The target was a nonstructural protein from an unclassified member of the Microviridae, and the sequence used may be just one domain of it. Its binding site combined a helix bearing both hydrophobic and charged side chains with the acidic C-terminal end of the chain.

Target sequence: MAIQQIYALRDIKVDAFNKPVLLQNRAVLERALIDAIHDEGNTISIHPEDFQAFHLGEYDESTGKITAKPAEHLFNLSDLGE

Starting design, an 81-residue minibinder: QTPVAFLKKIMEQFKKEMSKKSKKEQKEVGKKVEEELLEEAKKFFDKYAEESDDKELVKEVKEAVVKYFRHFVKKWLKRNQ

The binder's first and third helices covered target Ile34, Phe75 and Leu80, with salt bridges around the edges to target Arg31, Asp35, Glu40, Asp79 and Glu82. Nothing here was measured: every structure and binding outcome came from computation. All mutations were in the binder, and each trial was built on and compared with the running best.

## Trial 1: position 71

The mutation p.His71Trp enlarged a third-helix residue that lay against target His38. Computed binding went down sharply. No reliable pose emerged, so it was unclear why the larger ring fared poorly in this background.

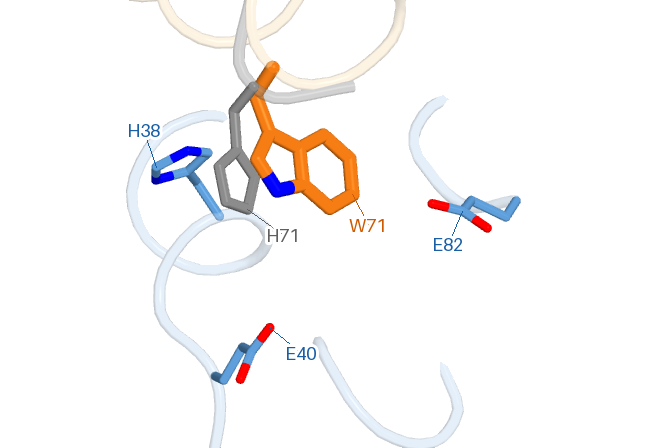
The p.His71Trp mutation near target His38, Glu40 and Glu82, with the old side chain gray, the new one orange and target residues blue. Dashes in these pictures mark polar contacts in a single prediction; the description keeps to bonds found in a majority of the models.

## Trial 2: position 60

Glu60, on the third helix, rested on target Arg31 and formed a salt bridge with it; p.Glu60Arg reversed its charge. The modelled interaction got much weaker, with no dependable placement of the binder. Replacing an attractive pair with two neighbouring positive charges was the likely cause.

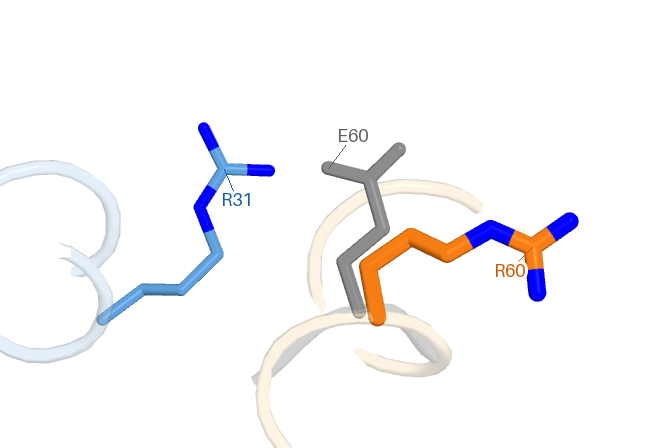
The p.Glu60Arg mutation by target Arg31, overlaid on the earlier pose.

## Trial 3: position 61

Next, p.Val61Thr swapped a methyl for a hydroxyl in a residue touching target Ala27. Computed binding went up, and this became the running best. Thr61 lay against target Arg31 instead, as Leu57 now did too, and Thr2 added packing on target Glu30. Tyr68 lost target Ile34, and Phe72 lost target Glu82. The hydroxyl made no hydrogen bond to the target, so a small reseating of the binder may have been the benefit.

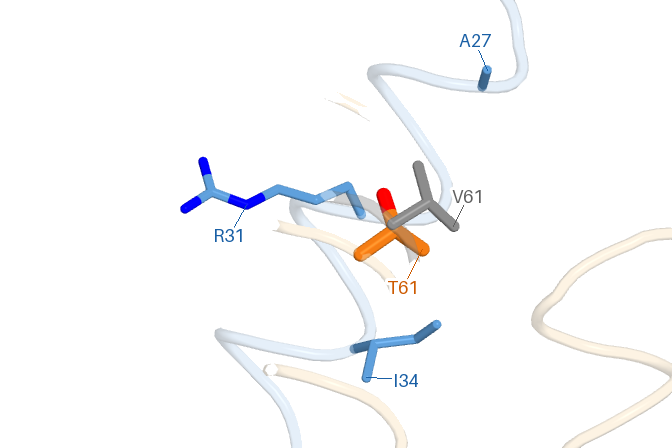
The p.Val61Thr mutation with target Ala27, Arg31 and Ile34.

## Trial 4: positions 4, 48 and 57

This trial combined p.Val4Ile, p.Tyr48Leu and p.Leu57Ala. Val4, in the first helix, contacted target Glu30, Ile34, Phe75 and Leu80, and hydrogen-bonded to Glu30 through its backbone. Second-helix Tyr48 only grazed target Ala27, while third-helix Leu57 covered target Ala27, Val28 and Arg31.

The set was predicted to destabilize the complex severely, and the pose became uncertain. Alanine's shorter reach could have left that patch uncovered, but no mutation was isolated.

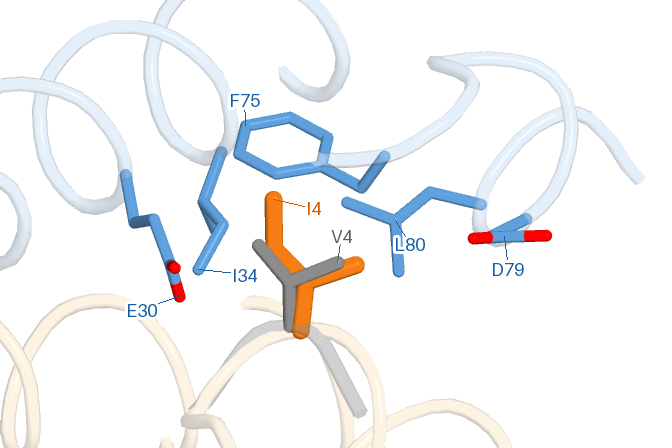
The p.Val4Ile mutation among target Glu30, Ile34, Phe75 and Leu80.

## Trial 5: position 64

With p.Ala64Ser, a small third-helix residue sitting on target Ile34 acquired a hydroxyl. Computed binding held about level, and the mutation was not kept. Ser64 hydrogen-bonded to target Asp35 in place of the Ile34 contact, apparently an even trade.

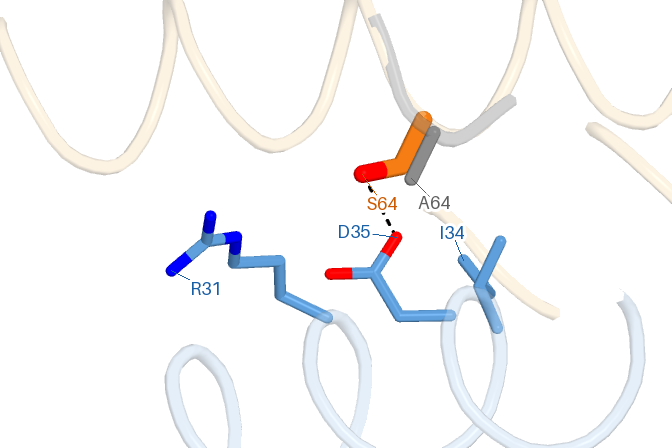
The p.Ala64Ser mutation beside target Arg31, Ile34 and Asp35.

## Trial 6: positions 8 and 79

Two salt bridges were altered: p.Lys8Glu changed the first-helix partner of target Asp79, and p.Arg79Leu the third-helix partner of target Glu82. The modelled interaction weakened greatly, leaving no trustworthy pose. The acidic end of the target had lost two positive partners and gained a negative neighbour, a plausible combined cause.

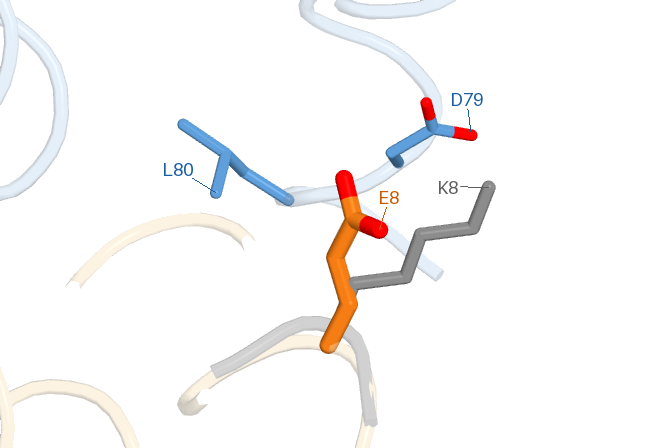
The p.Lys8Glu mutation near target Asp79 and Leu80.

## Trial 7: positions 57 and 60

Here p.Leu57Val shortened the side chain over target Ala27, Val28 and Arg31, while p.Glu60Arg replaced the acid paired with Arg31. Computed binding dropped steeply, and the binder could not be placed reliably. Arg60 had done as badly alone, so this said little about valine.

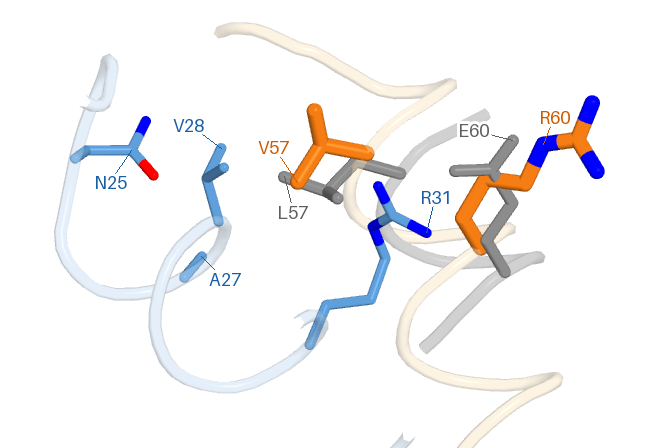
The p.Leu57Val and p.Glu60Arg mutations facing target Ala27, Val28 and Arg31.

## Trial 8: positions 7 and 71

The pair p.Leu7Ala and p.His71Phe changed a first-helix contact with target Ile34 and Leu80 and the residue against target His38. Strong destabilization of the complex was predicted, without a settled pose. Trimming Leu7 might have opened a hydrophobic gap, although the phenylalanine could also have contributed.

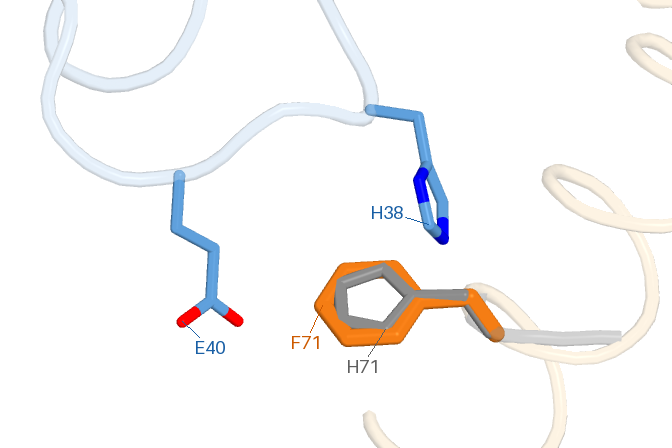
The p.His71Phe mutation near target His38 and Glu40, overlaid on the earlier pose.

## Trial 9: positions 4 and 60

In this trial, p.Val4Leu reshaped the residue nestled among target Glu30, Ile34, Phe75 and Leu80, and p.Glu60Lys replaced the salt-bridge partner of target Arg31. The modelled interaction got far weaker, and no credible pose remained. Another positive charge facing Arg31 was the natural suspect, leaving leucine's effect unknown.

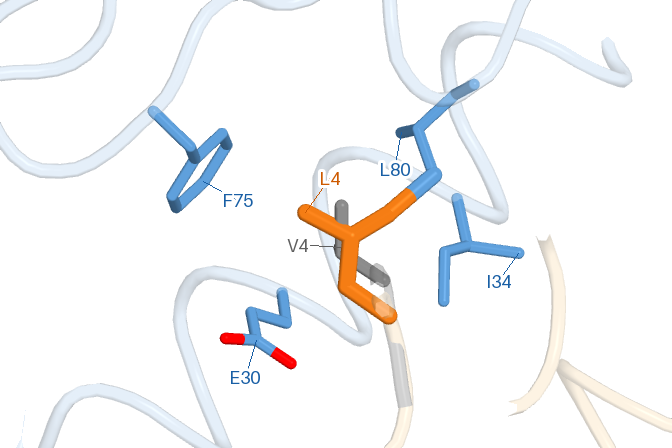
The p.Val4Leu mutation with target Glu30, Ile34, Phe75 and Leu80.

## Trial 10: positions 11, 64 and 71

Three mutations came together: p.Met11Lys, p.Ala64Ser and p.His71Trp. The old residues touched target Leu80, Ile34 and His38, respectively. The combination was predicted to stabilize the complex, and all three were carried forward.

Lys11, on the first helix, hydrogen-bonded to the backbone of target Asp79 and Gly81. Ser64 bonded to target Asp35, and Trp71 spanned target His38 and Glu82. Tyr68 gained a hydrogen bond to the target Gly81 backbone and Phe72 regained target Glu82, while Leu7 left target Leu80.

Lysine's amine suits exposed carbonyls at the end of a helix, and it may have held the target's tail where tryptophan could reach it. That would fit Trp71 faring badly alone, but Lys11 was never tested by itself.

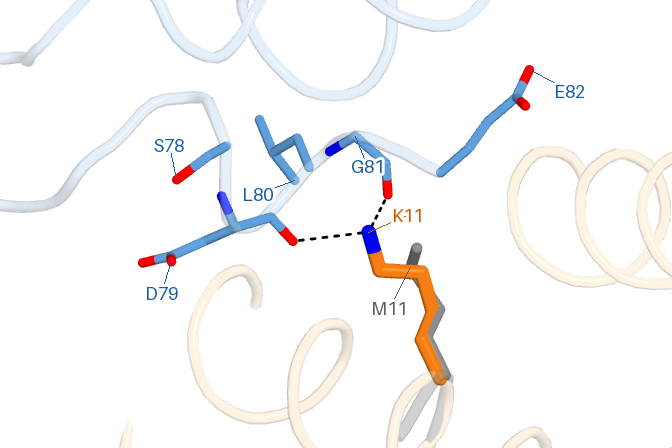
The p.Met11Lys mutation beside target residues Ser78 to Glu82.

## Trial 11: position 15

The mutation p.Lys15Tyr replaced a first-helix lysine that hydrogen-bonded to the backbone of target Glu82. Computed binding was essentially unchanged, so Lys15 stayed. The tyrosine only brushed Glu82, and Trp71 lost its contact there, suggesting that these peripheral interactions were dispensable.

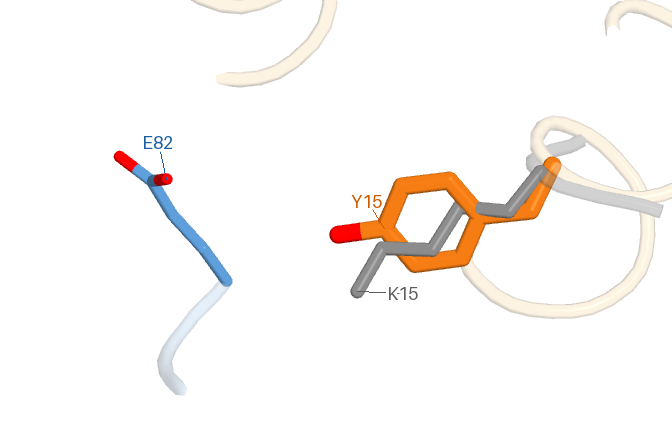
The p.Lys15Tyr mutation next to target Glu82.

## Trial 12: positions 11, 57 and 79

This set comprised p.Lys11Gly, p.Leu57Trp and p.Arg79Gln. Lys11 had bonded to the backbone of target Asp79 and Gly81, Leu57 had covered target Ala27, Val28 and Arg31, and Arg79 had paired with target Glu82. Computed binding went down heavily, with the pose left in doubt. Lost polar contacts, a helix loosened by glycine or crowding by tryptophan could each have been responsible.

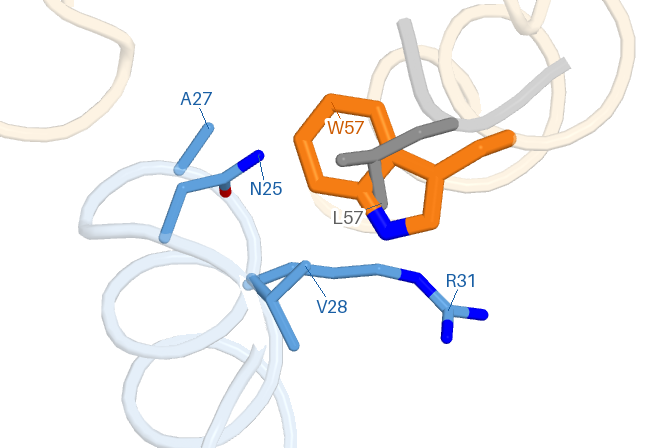
The p.Leu57Trp mutation by target Ala27, Val28 and Arg31.

## Trial 13: position 3

Pro3, at the start of the first helix, made only glancing contact with target Glu30 and Ile34 before p.Pro3Lys. The mutation was predicted to destabilize the complex badly, and no reliable pose was found. The contacts did not explain this; proline's rigidity may have helped position the neighbouring Thr2 and Val4.

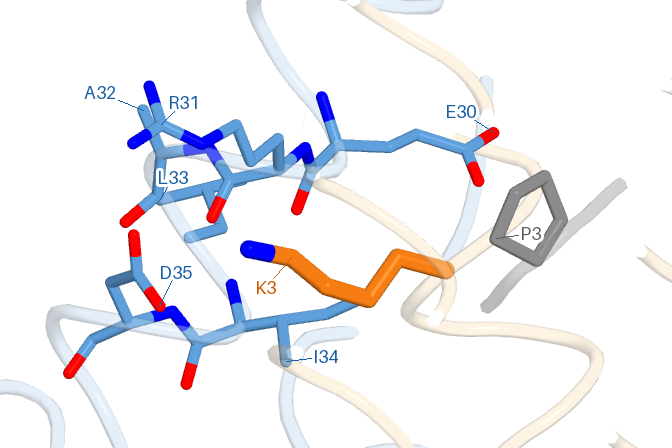
The p.Pro3Lys mutation along target Glu30 to Asp35, overlaid on the earlier pose.

## Trial 14: positions 15 and 61

Here p.Lys15Arg changed a hydrogen-bond donor to the target Glu82 backbone, and p.Thr61Asp changed a residue resting on target Arg31. The modelled interaction became much weaker, with the binder's position unresolved. Since position 15 had tolerated tyrosine, aspartate was the likelier culprit: even near an arginine, partly burying a short charged side chain can be costly.

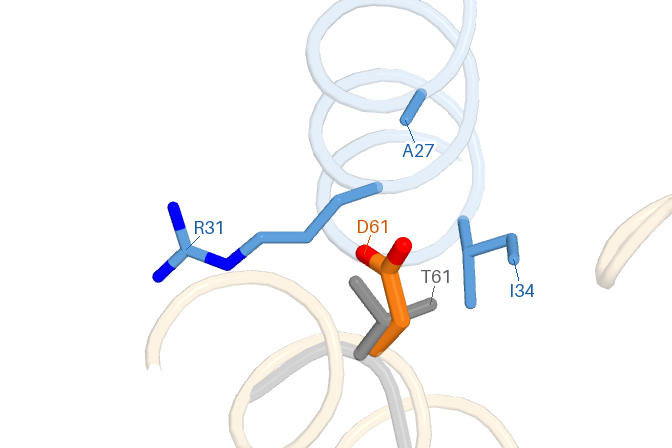
The p.Thr61Asp mutation near target Ala27, Arg31 and Ile34, overlaid on the earlier pose.

## Trial 15: position 39

The charge reversal p.Glu39Lys fell on a second-helix residue with no consistent target contact. Computed binding stayed about the same, and it was not adopted. Lysine made no lasting contact either, so charge at this distance seemed to matter little.

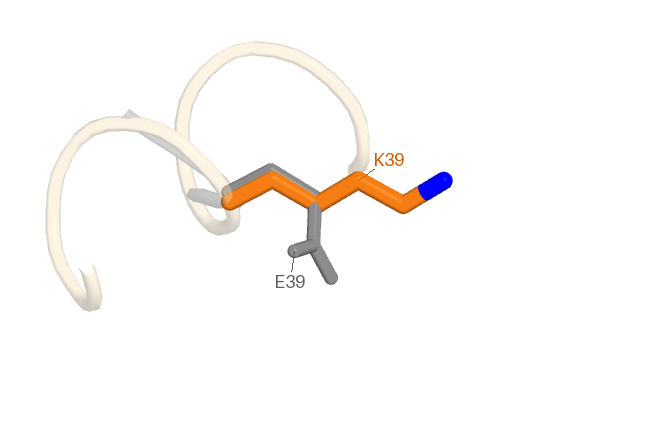
The p.Glu39Lys mutation, with no target residue close enough to draw.

## Trial 16: positions 11 and 60

Two charges were flipped: p.Lys11Glu at the donor to the target Asp79 and Gly81 backbone, and p.Glu60Arg at the partner of target Arg31. A large fall in computed binding followed, and no pose was convincing. Glutamate cannot normally donate hydrogen bonds to carbonyls, but Arg60 alone might have accounted for the result.

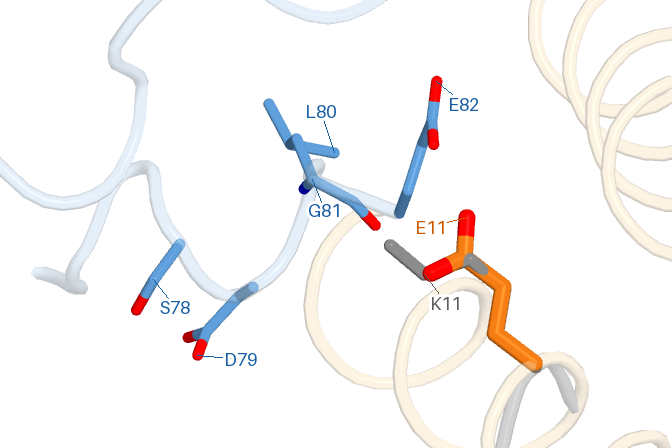
The p.Lys11Glu mutation by target Ser78 to Glu82, overlaid on the earlier pose.

## Trial 17: position 61

With p.Thr61Leu, the residue against target Arg31 became larger and fully hydrophobic. The modelled interaction was about as strong as before, and Thr61 was retained. Leucine also lay on Arg31. Tyr68 recovered target Ile34, while Thr2 and Leu57 stopped packing against target Glu30 and Arg31, respectively. The hydroxyl therefore appeared inessential.

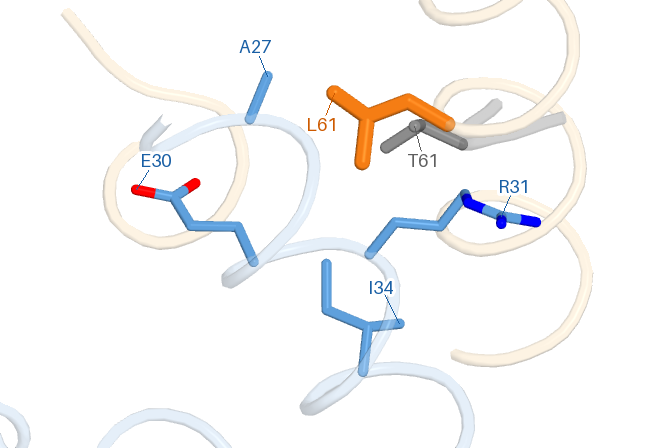
The p.Thr61Leu mutation with target Ala27, Glu30, Arg31 and Ile34.

## Trial 18: positions 8 and 72

Methionine entered twice, through p.Lys8Met and p.Phe72Met. Lys8 had both packed and formed a salt bridge with target Asp79, and third-helix Phe72 had touched target Glu82. Computed binding went far down. Met8 still lay on Asp79 but could not pair with its charge, and Met72 had no stable target contact. The lost salt bridge would fit trial 6, though neither trial isolated it.

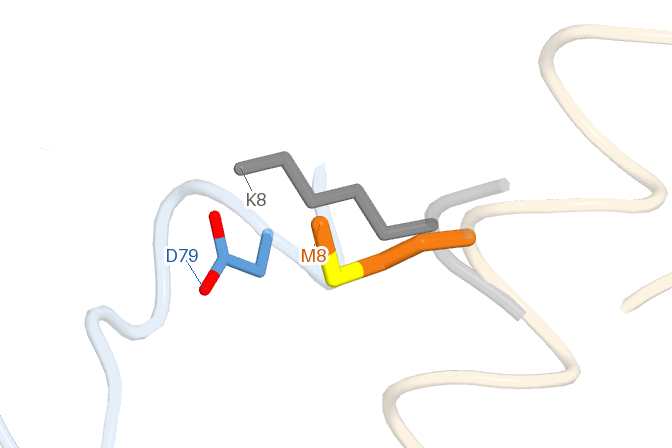
The p.Lys8Met mutation beside target Asp79.

## Trial 19: positions 4 and 72

The mutation p.Val4Ile added a carbon to the residue among target Glu30, Ile34, Phe75 and Leu80, while p.Phe72Leu shrank the one against target Glu82. The modelled interaction got stronger, and both were kept.

The new residues preserved their predecessors' contacts. Ser64 and Val65 gained packing on target Ile34, and Lys11 on target Gly81. Leu7 lost Ile34, Glu60 kept only its salt bridge to target Arg31, and Tyr68 lost its bond to Gly81. Repacking around Ile34 may explain the gain, which could not be credited to either mutation alone. Isoleucine's presence here suggested that its companions or the earlier background had caused the drop in trial 4.

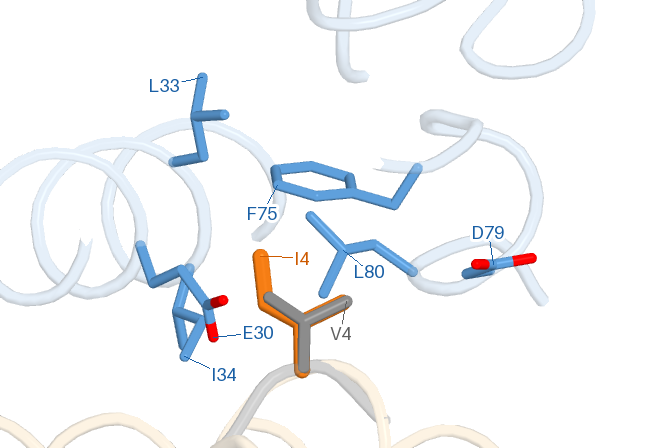
The p.Val4Ile mutation surrounded by target Glu30, Ile34, Phe75 and Leu80.

## The resulting design

The best design overall came from trial 19 and carried p.Val4Ile, p.Met11Lys, p.Val61Thr, p.Ala64Ser, p.His71Trp and p.Phe72Leu. Its computed binding was far above that of the start, and its interface was predicted with confidence.

Final sequence: QTPIAFLKKIKEQFKKEMSKKSKKEQKEVGKKVEEELLEEAKKFFDKYAEESDDKELVKETKESVVKYFRWLVKKWLKRNQ

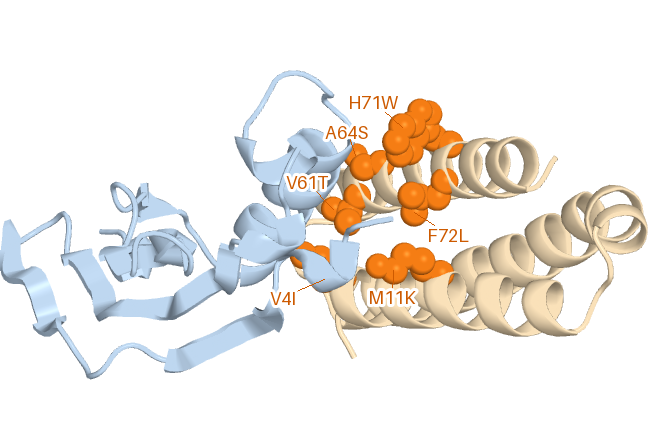
The final complex, with the target pale blue, the binder pale orange and side chains that differ from the start as orange spheres.

## What the predictions favored

The predictions favored hydrophobic cover for the target's nonpolar patches: a branched side chain at binder position 4 against target Ile34, Phe75 and Leu80, and leucine at 57 over target Ala27 and Val28. Binder Tyr68, never varied, covered target Ile37 and His38. Serine at 64, tryptophan at 71 and leucine at 72 suited the final interface, but were only accepted in combinations.

Target Arg31 was best met by glutamate at binder position 60 and an uncharged threonine or leucine at 61. The target's acidic tail favored positive partners, with binder Lys8 on Asp79, Lys11 on the backbone carbonyls, and Lys75 and Arg79 on Glu82. Binder positions 15 and 39 looked more forgiving.

The clearest things to avoid were a positive charge at binder position 60 and replacing Pro3 with lysine. On evidence from combined mutations only, the predictions also disfavored shrinking Leu7 or Leu57, placing aspartate at 61, and stripping positive charges from the face that met the target's tail.